How does a protein grip a surface where oily and charged groups lie side by side? Covering a hydrophobic side chain is usually favorable, but stripping water from the carboxylate next door is costly unless something takes the water's place. That was the problem posed by the ribosome assembly RNA-binding protein YhbY from an Acidobacteriota bacterium. Every structure and every effect on binding described here was computed, not measured.

The target sequence: MTLKKLNSKQRRILKQMSHHLKPLMQMGKDGASPAFIQELLEQLEHHELLKVRILNNCEWEKEAIEQILRDAEITLVQKVGHILTVYKESEEAPVINLPE

The starting design, a 94-residue minibinder: GEEEAKKEVEEIKRALKEGGNADKILKAFMQDLDKYMEIESLVEDLIEIFELLIEKSSKRIYVRFAAKMLLNVLKKKGASEELIERVEKLIEKA

Predicted complex (target, then binder):
């Protein structure tokens, strides 16, 4: 299934839901490695919406990180400084209901 | 080194063929995938592993993602069109 783009209403809702979240994961010097993305996918299956902090020792360019997220079918909701807010609907137990 | 990575990949192939837990093997395989992708002589073995994982693993999104990573590496290194097409076909199957 190809990743569908969120409309502006859906994106705003996710941003609002994420305001109080603390980063759940940190991306260090290994960047968006296969191991990191595997863990991120597992966390998204549980949480659907979470924040990732990109640490100062991560040398990956932001564009490369964003492409990897797209390749993993993960939606980038917002980026503020070094914090990425990401979303992926749970395959087994979706709980976030986004209006059309 | 290359010799050790080759042995690891052969063990992964053997375990998948002998009915090992494909999802557990996939998890371990992805932890070392960066290392394996740096070794050009392993590319054929990696494709075979992906084919086995597509058949045996319930975690298809993870397999599809890992194959996309291999494709990106191959494109950056200027791999042949034939090899790139094989991996693209693999991704479509996942």
């Amino acid at each position: 299934m190809t990743l569908k783009k969120l409309n502006s209403k859906q994106r705003r809702i996710l941003k609002q839901m994420s305001h109080h979240l603390k980063p759940l994961m940190q991306m260090g010097k290994d960047g968006a490695s296969p191991a990191f993305i595997q863990e991120l996918l597992e966390q998204l299956e549980h949480h659907e919406l979470l924040k990732v902090r990109i640490l100062n020792n991560c040398e990956w360019e932001k564009e490369a990180i964003e492409q990897i997220l797209r390749d993993a079918e993960i939606t980038l909701v917002q980026k503020v400084g070094h914090i990425l807010t990401v979303y992926k609907e749970s395959e087994e137990a979706p709980v976030i209901n986004l209006p059309e | 080194g290359e010799e050790e990575a080759k042995k690891e990949v052969e063990e992964i192939k053997r375990a998948l063929k002998e009915g090992g837990n494909a999802d557990k093997i996939l998890k371990a395989f992805m932890q070392d995938l960066d290392k394996y992708m740096e070794i050009e002589s392993l590319v054929e073995d990696l494709i075979e592993i992906f084919e086995l994982l597509i058949e045996k693993s319930s975690k298809r999104i993870y397999v599809r993602f890992a194959a996309k990573m291999l494709l990106n590496v191959l494109k950056k290194k200027g791999a042949s069109e034939e090899l790139i097409e094989r991996v693209e076909k693999l991704i479509e199957k996942a």

A script chose the edits and applied each set to the best binder so far, the working design. The starting binder had no reliable placement on the target, so its residues had no contacts to assign.

The first design combined K27Q/D34P in the binder's helix 2 with F65K in helix 4. Predicted binding was weaker, and the placement remained uncertain. Proline may have disturbed its helix, but there were no dependable contacts to explain the result.

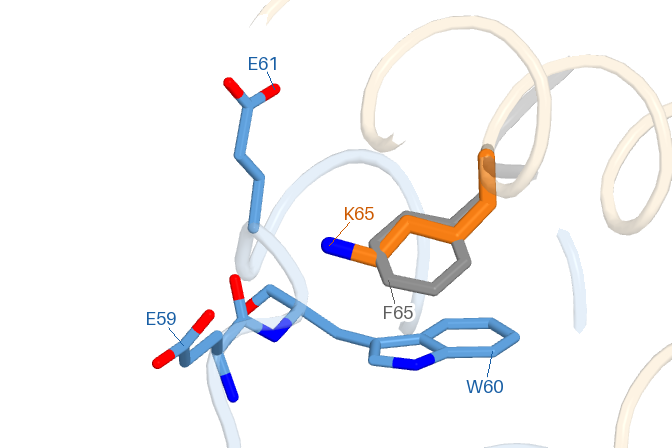
F65K near target Glu59, Trp60 and Glu61, with the old binder overlaid on the new pose, the old side chain gray, the new one orange and target residues blue. In every panel, a dashed line is a polar contact in that particular model; the description keeps to bonds found in a majority of the models.

M30F/K68E put an aromatic ring on helix 2 and reversed a charge on helix 4. This design was predicted to bind worse than the start. It too lacked a settled position, leaving the cause open.

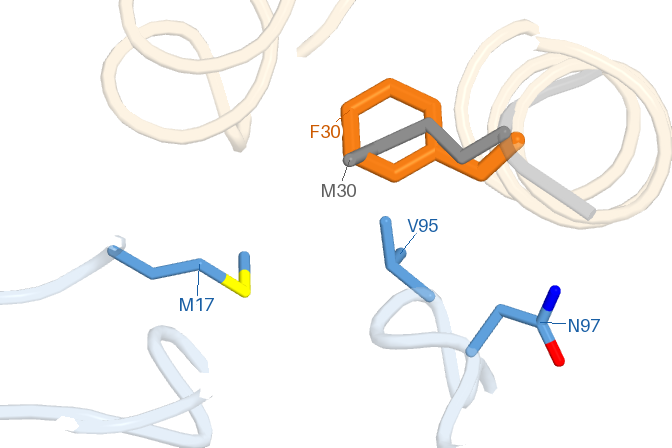
M30F in an overlay of the two binders, with target Met17, Val95 and Asn97.

K27Q/N72D removed a positive charge from helix 2 and added a negative one to helix 4. Predicted affinity was lower, again without a trustworthy interface to interpret.

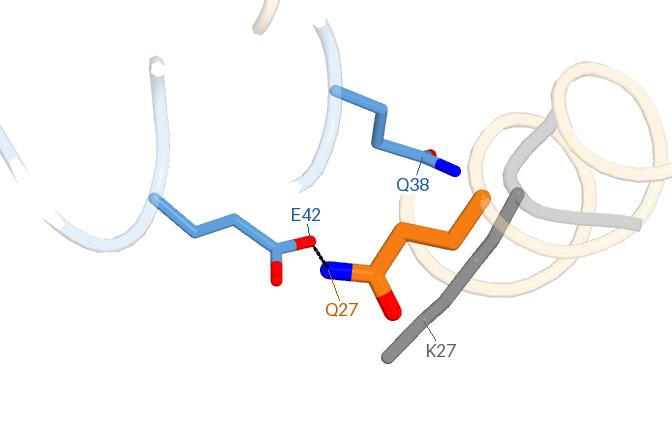
K27Q beside target Gln38 and Glu42.

L26H/K68N exchanged a helix 2 leucine for a polar ring and a helix 4 lysine for a short amide. The pair was predicted to impair binding. No clear arrangement emerged, and the start remained the working design.

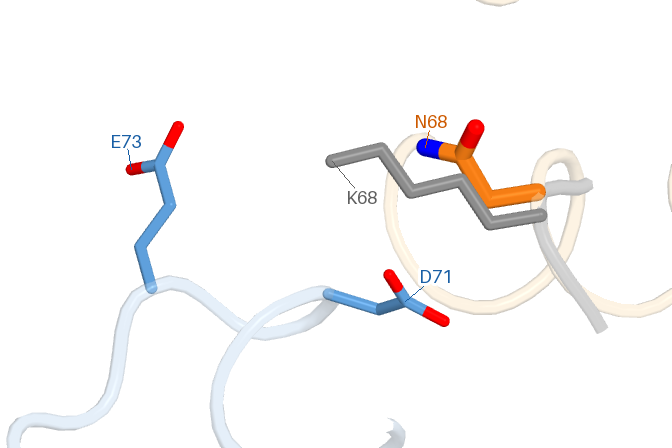
K68N with target Asp71 and Glu73.

Y62M/M69Q changed helix 4 alone, replacing a bulky tyrosine with flexible methionine and a methionine with polar glutamine. Predicted binding was far stronger, and the binder now had a well-defined place on the target. Its Met62 rested against target Gln38 and Leu41, while its Gln69 hydrogen-bonded to target Asp71. Methionine plausibly fitted where a rigid ring could not, and glutamine offered the carboxylate a donor that methionine lacked. Either edit could have driven the gain, and both were carried forward.

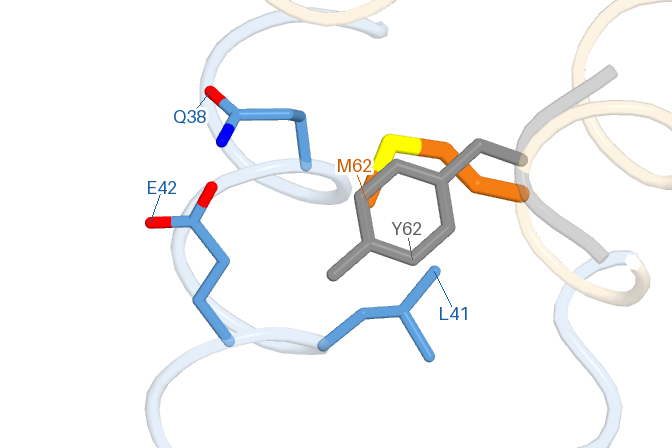
Y62M alongside target Gln38, Leu41 and Glu42.

In V43T/I61T/V87A, only binder Ile61 had been at the interface, lying against target Leu41, Glu73 and Lys88. The edits were predicted to improve binding, and all three entered the working design. Thr61 stayed against target Glu73 and Lys88 and added a hydrogen bond to target Glu91. Threonine is branched like isoleucine but carries a hydroxyl, which probably suited these charged neighbors, although the edits in helices 3 and 5 may also have contributed.

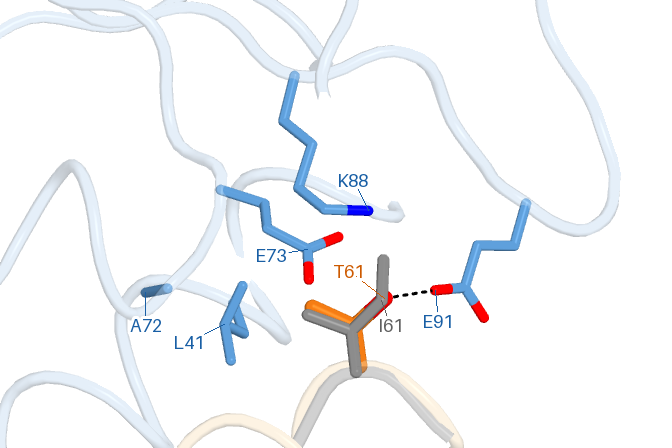
I61T among target Leu41, Glu73, Lys88 and Glu91.

Next came M37V/S41E/M62E/S80P. Binder Met62 had covered target Gln38 and Leu41, while the other three had no lasting contact. Predicted affinity was much lower, and the binder lost its defined position. A carboxylate beside a leucine, on an already acidic surface, was a likely liability, though the other edits could not be cleared.

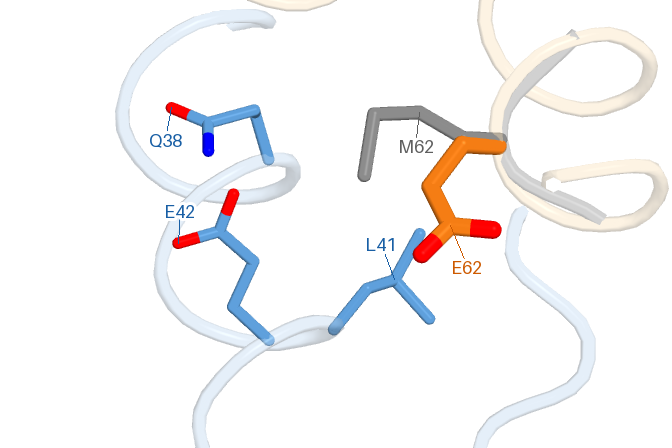
M62E in an overlay, with target Gln38, Leu41 and Glu42.

K59N/K68N/E92W replaced binder Lys68, which had formed a salt bridge with target Glu73, leaned on target Asp71 and hydrogen-bonded to that residue's backbone. Binder Lys59 had only grazed the target's Glu92, and the binder's own Glu92 had grazed target Met1. The design was predicted to bind far worse and could not be placed reliably. Asparagine, short and neutral, probably could not stand in for Lys68.

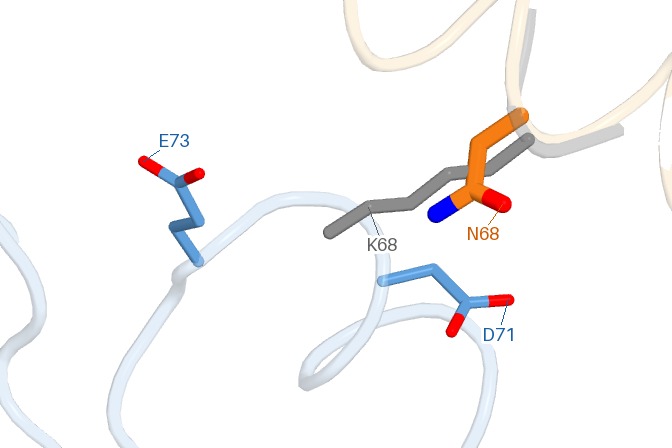
K68N next to target Asp71 and Glu73.

E8Q/K76A/K89E altered charges on helices 1, 4 and 5, at positions with no consistent target contact. Predicted binding was essentially unchanged. The new side chains also stayed clear of the target, which likely explained the indifference, and the edits were not kept.

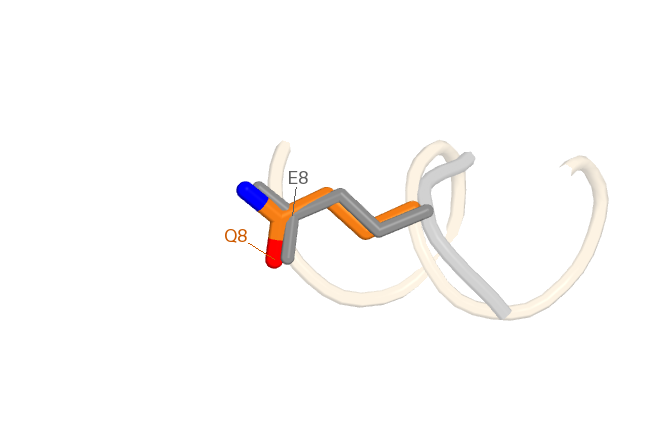
E8Q, with no target residue near enough to draw.

F65L/Q69V/E92K involved binder Phe65, whose ring had lain against target Ile37, Ile68, Asp71 and Ala72. Binder Gln69 had bonded to target Asp71, and binder Glu92 had brushed target Met1. Predicted binding was far weaker, with no dependable pose. Leucine offers less surface than phenylalanine and valine's side chain cannot hydrogen-bond, so packing and polar pairing may have suffered together.

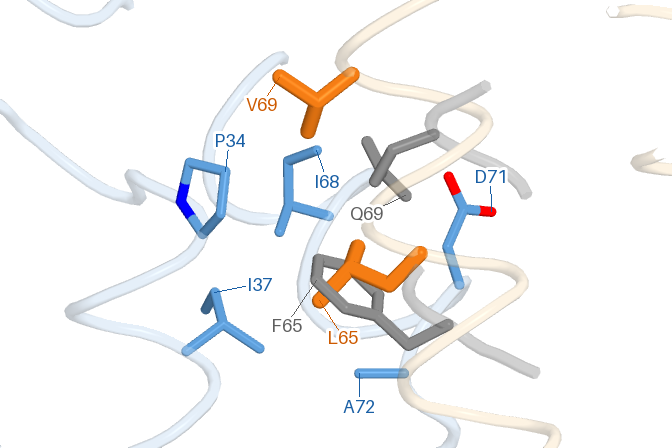
F65L/Q69V with target Pro34, Ile37, Ile68, Asp71 and Ala72.

A5Y/M37I/S41E/R60K changed three binder positions away from the interface, plus Arg60, which had skimmed target Glu91. Predicted affinity was higher, and this became the working design. Lys60 made the same glancing contact and the other new residues made no steady ones, but binder Phe65 now also reached target Pro34. A small shift in how the helices sat was possible, though the edited residues' own contacts did not explain the gain.

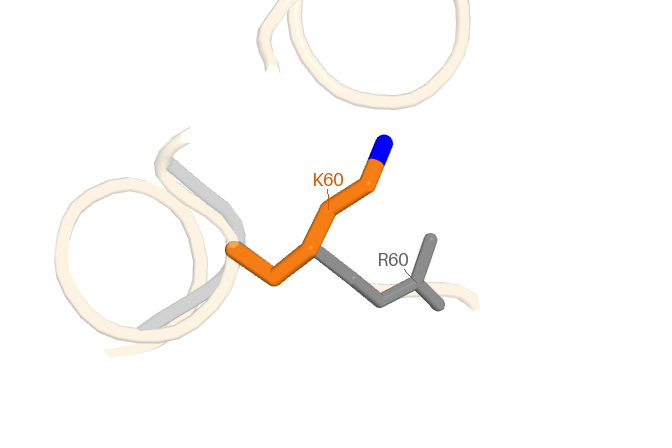
R60K, with no target residue within drawing range.

Q31N/M62N/F65A/K68P replaced the binder's Met62 on target Gln38 and Leu41, its Phe65 on the patch around target Ile37, and its Lys68 at target Asp71 and Glu73. Binder Gln31 had lightly touched target Ala35 and Gln38. The set was predicted to impair binding severely, and the placement became uncertain. Lost nonpolar surface, a lost charge and a proline inside helix 4 were all plausible causes.

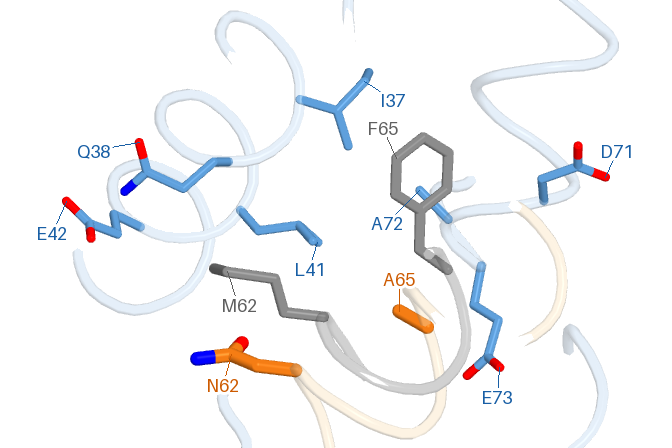
F65A/M62N in an overlay, with target residues including Ile37, Gln38, Leu41 and Ala72.

M30V/F65V put valine in place of binder Met30, which had rested on target Pro34 and Gln38, and of Phe65, which had spanned target Pro34, Ile37, Ile68, Asp71 and Ala72. This design was predicted to bind much worse, although it kept a defined pose. Val30 retained methionine's partners, but Val65 reached only target Asp71 and Ala72. Elsewhere, binder Thr61 slipped from target Glu73 and Lys88 toward Ala72, and binder Asp34 left target Pro34 and approached the like-charged target Asp30. The pattern suggested that Val65 was too short for the hydrophobic patch and the interface shifted in response.

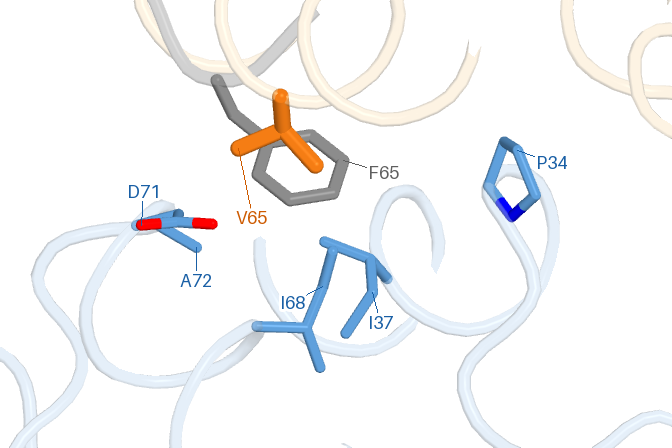
F65V with target Pro34, Ile37, Ile68, Asp71 and Ala72.

T61I/R64Q/K68G edited the binder residues around target Glu73. Arg64 and Lys68 had both formed salt bridges to it, while Thr61 had touched it, along with target Leu41 and Lys88, and bonded to target Glu91. Predicted affinity was far lower, and no reliable pose remained. Isoleucine at 61 had been compatible with docking earlier, so the missing positive charges, or glycine's loosening of the helix, seemed likelier explanations.

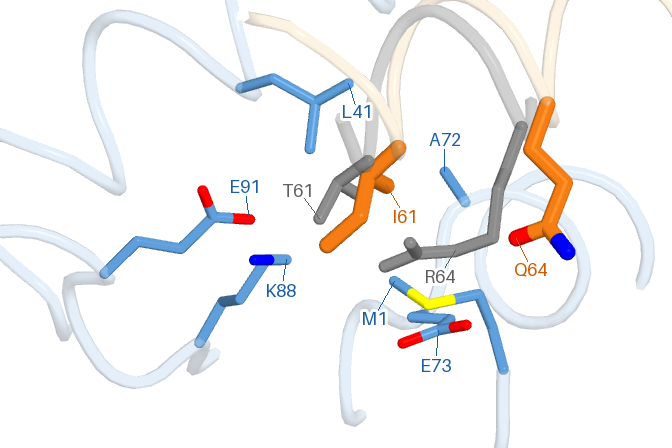
T61I/R64Q near target Leu41, Glu73, Lys88 and Glu91.

In M30Y/S58G/M62N/F65Q, binder Met30, Met62 and Phe65 had together covered target Pro34, Ile37, Gln38 and Leu41, while binder Ser58 had just reached target Glu91. Predicted binding was much weaker, with the binder no longer clearly positioned. Amides at 62 and 65 were probably poor partners for the hydrocarbon beneath them, though no edit was tested alone.

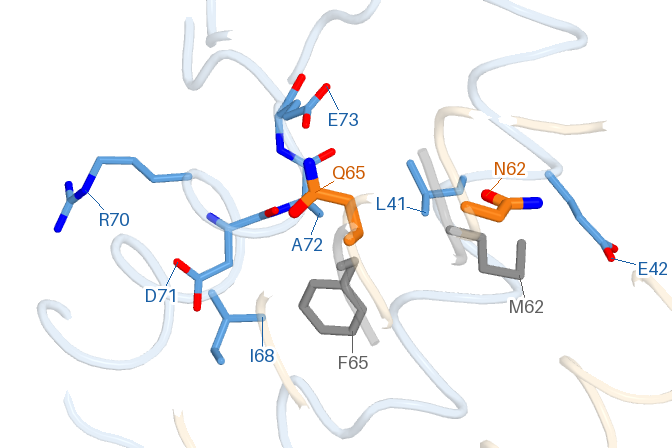
F65Q/M62N in an overlay, with target residues including Leu41, Ile68, Asp71 and Ala72.

D34Y/K68H/Q69H brought in three rings. Binder Asp34 had sat against target Pro34, Lys68 had engaged target Asp71 and Glu73, and Gln69 had bonded to that same aspartate. The edits were predicted to impair binding greatly and left the pose unresolved. Histidine can hydrogen-bond, but it is mostly neutral and lacks lysine's reach, so it likely served these acids poorly.

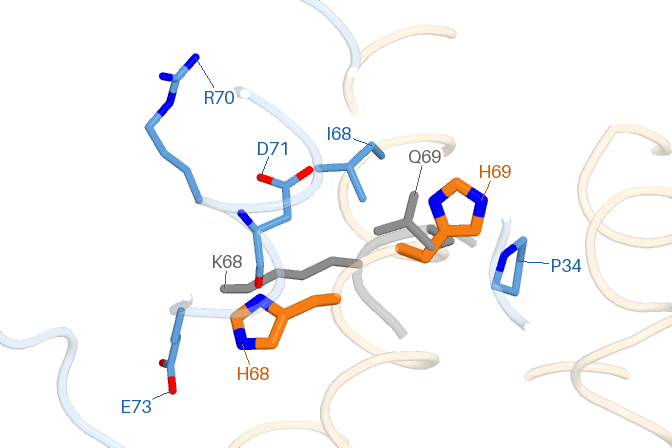
K68H/Q69H beside target residues including Arg70, Asp71 and Glu73.

With Q31H/D34M/T61W, the contacts in play were binder Gln31's light touch on target Ala35 and Gln38, Asp34's on target Pro34, and Thr61's among target Leu41, Glu73, Lys88 and Glu91. The design was predicted to bind far worse, yet still docked. His31 grazed target Ala35, Met34 stayed on target Pro34, and Trp61 lay against target Leu41, Glu45, Glu91 and Glu92.

Binder Lys59 and Arg64 gained salt bridges to target Glu42 and Glu91, respectively, but Arg64 also neared the positive target Lys88. Binder Phe65 lost target Pro34, and binder Lys68 lost its salt bridge and its hydrogen bond to the target backbone. The large indole may have levered helix 4 out of position, at a cost the new pairings did not repay.

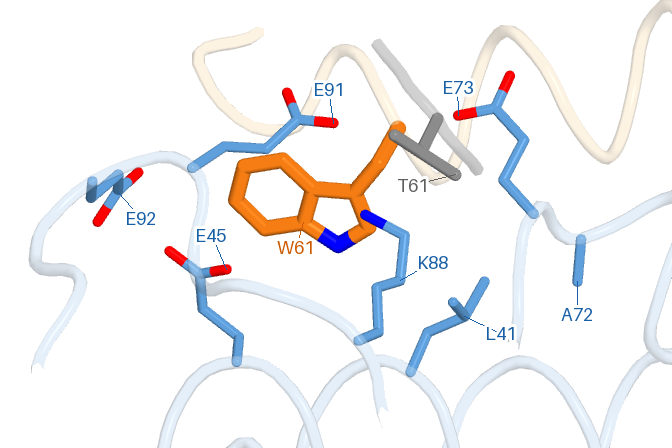
T61W among target residues including Leu41, Glu45, Glu91 and Glu92.

M62S/R64M/F65Y/K68Y ran along helix 4, where Met62 and Phe65 had covered the target's nonpolar patch and Arg64 and Lys68 had paired with target Glu73. Predicted affinity was sharply lower, without a credible placement. Removing both charges and shrinking residue 62 could have accounted for that, so the design said little about tyrosine at 65 on its own.

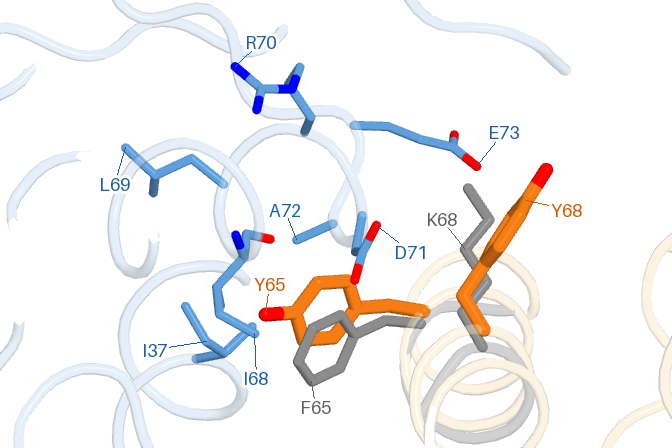
F65Y/K68Y in an overlay, with target residues including Ile37, Ile68, Asp71 and Glu73.

Q31V/M62L/R64E/K68R replaced binder Gln31 at the fringe near target Ala35, Met62 on target Gln38 and Leu41, and both basic partners of target Glu73. Predicted binding was far weaker, and the pose was again indefinite. Glu64 would have set one acid against another, making repulsion a reasonable suspect. Whether the milder leucine and arginine edits were tolerable remained unknown.

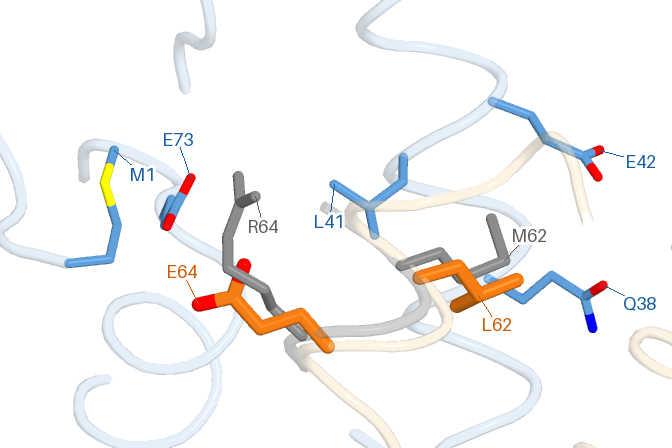
M62L/R64E with target Gln38, Leu41, Glu42 and Glu73.

The best design overall carried Y62M/M69Q, V43T/I61T/V87A and A5Y/M37I/S41E/R60K. It had a confidently modelled interface and was predicted to bind far better than the start.

Its sequence: GEEEYKKEVEEIKRALKEGGNADKILKAFMQDLDKYIEIEELTEDLIEIFELLIEKSSKKTMVRFAAKQLLNVLKKKGASEELIERAEKLIEKA

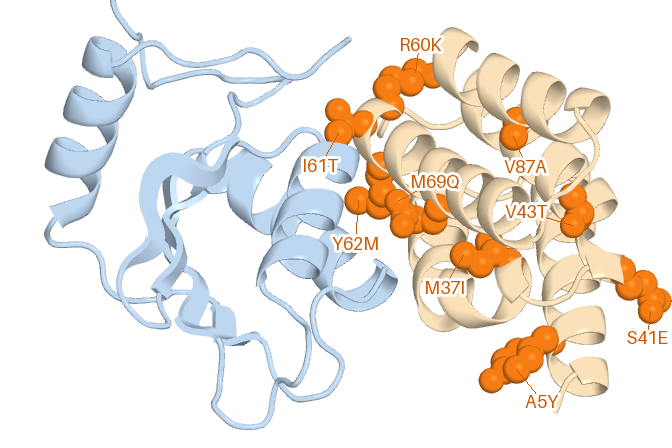
The whole final complex, with the target pale blue, the binder pale orange and side chains that differ from the start as orange spheres.

The predictions favored a binder helix with a nonpolar center and polar flanks. At the center, binder position 65 called for a broad hydrophobic side chain, with phenylalanine reaching target Pro34, Ile37, Ile68 and Ala72, and position 62 suited a flexible methionine over target Gln38 and Leu41. From helix 2, binder Lys27, Met30, Leu33 and Asp34 added packing around target Pro34 and Gln38.

On the flanks, the models favored long, positive side chains at binder positions 64 and 68 for target Glu73, amide donors at 69 and 72 for target Asp71, and a small hydroxyl-bearing residue at 61 for target Glu91. Because edits always came in groups, these individual preferences were inferences. The choices the predictions argued against were small or polar residues at 62 and 65, great bulk at 61, proline within the contacting helices, and removing or reversing the positive charges that faced the target's acids.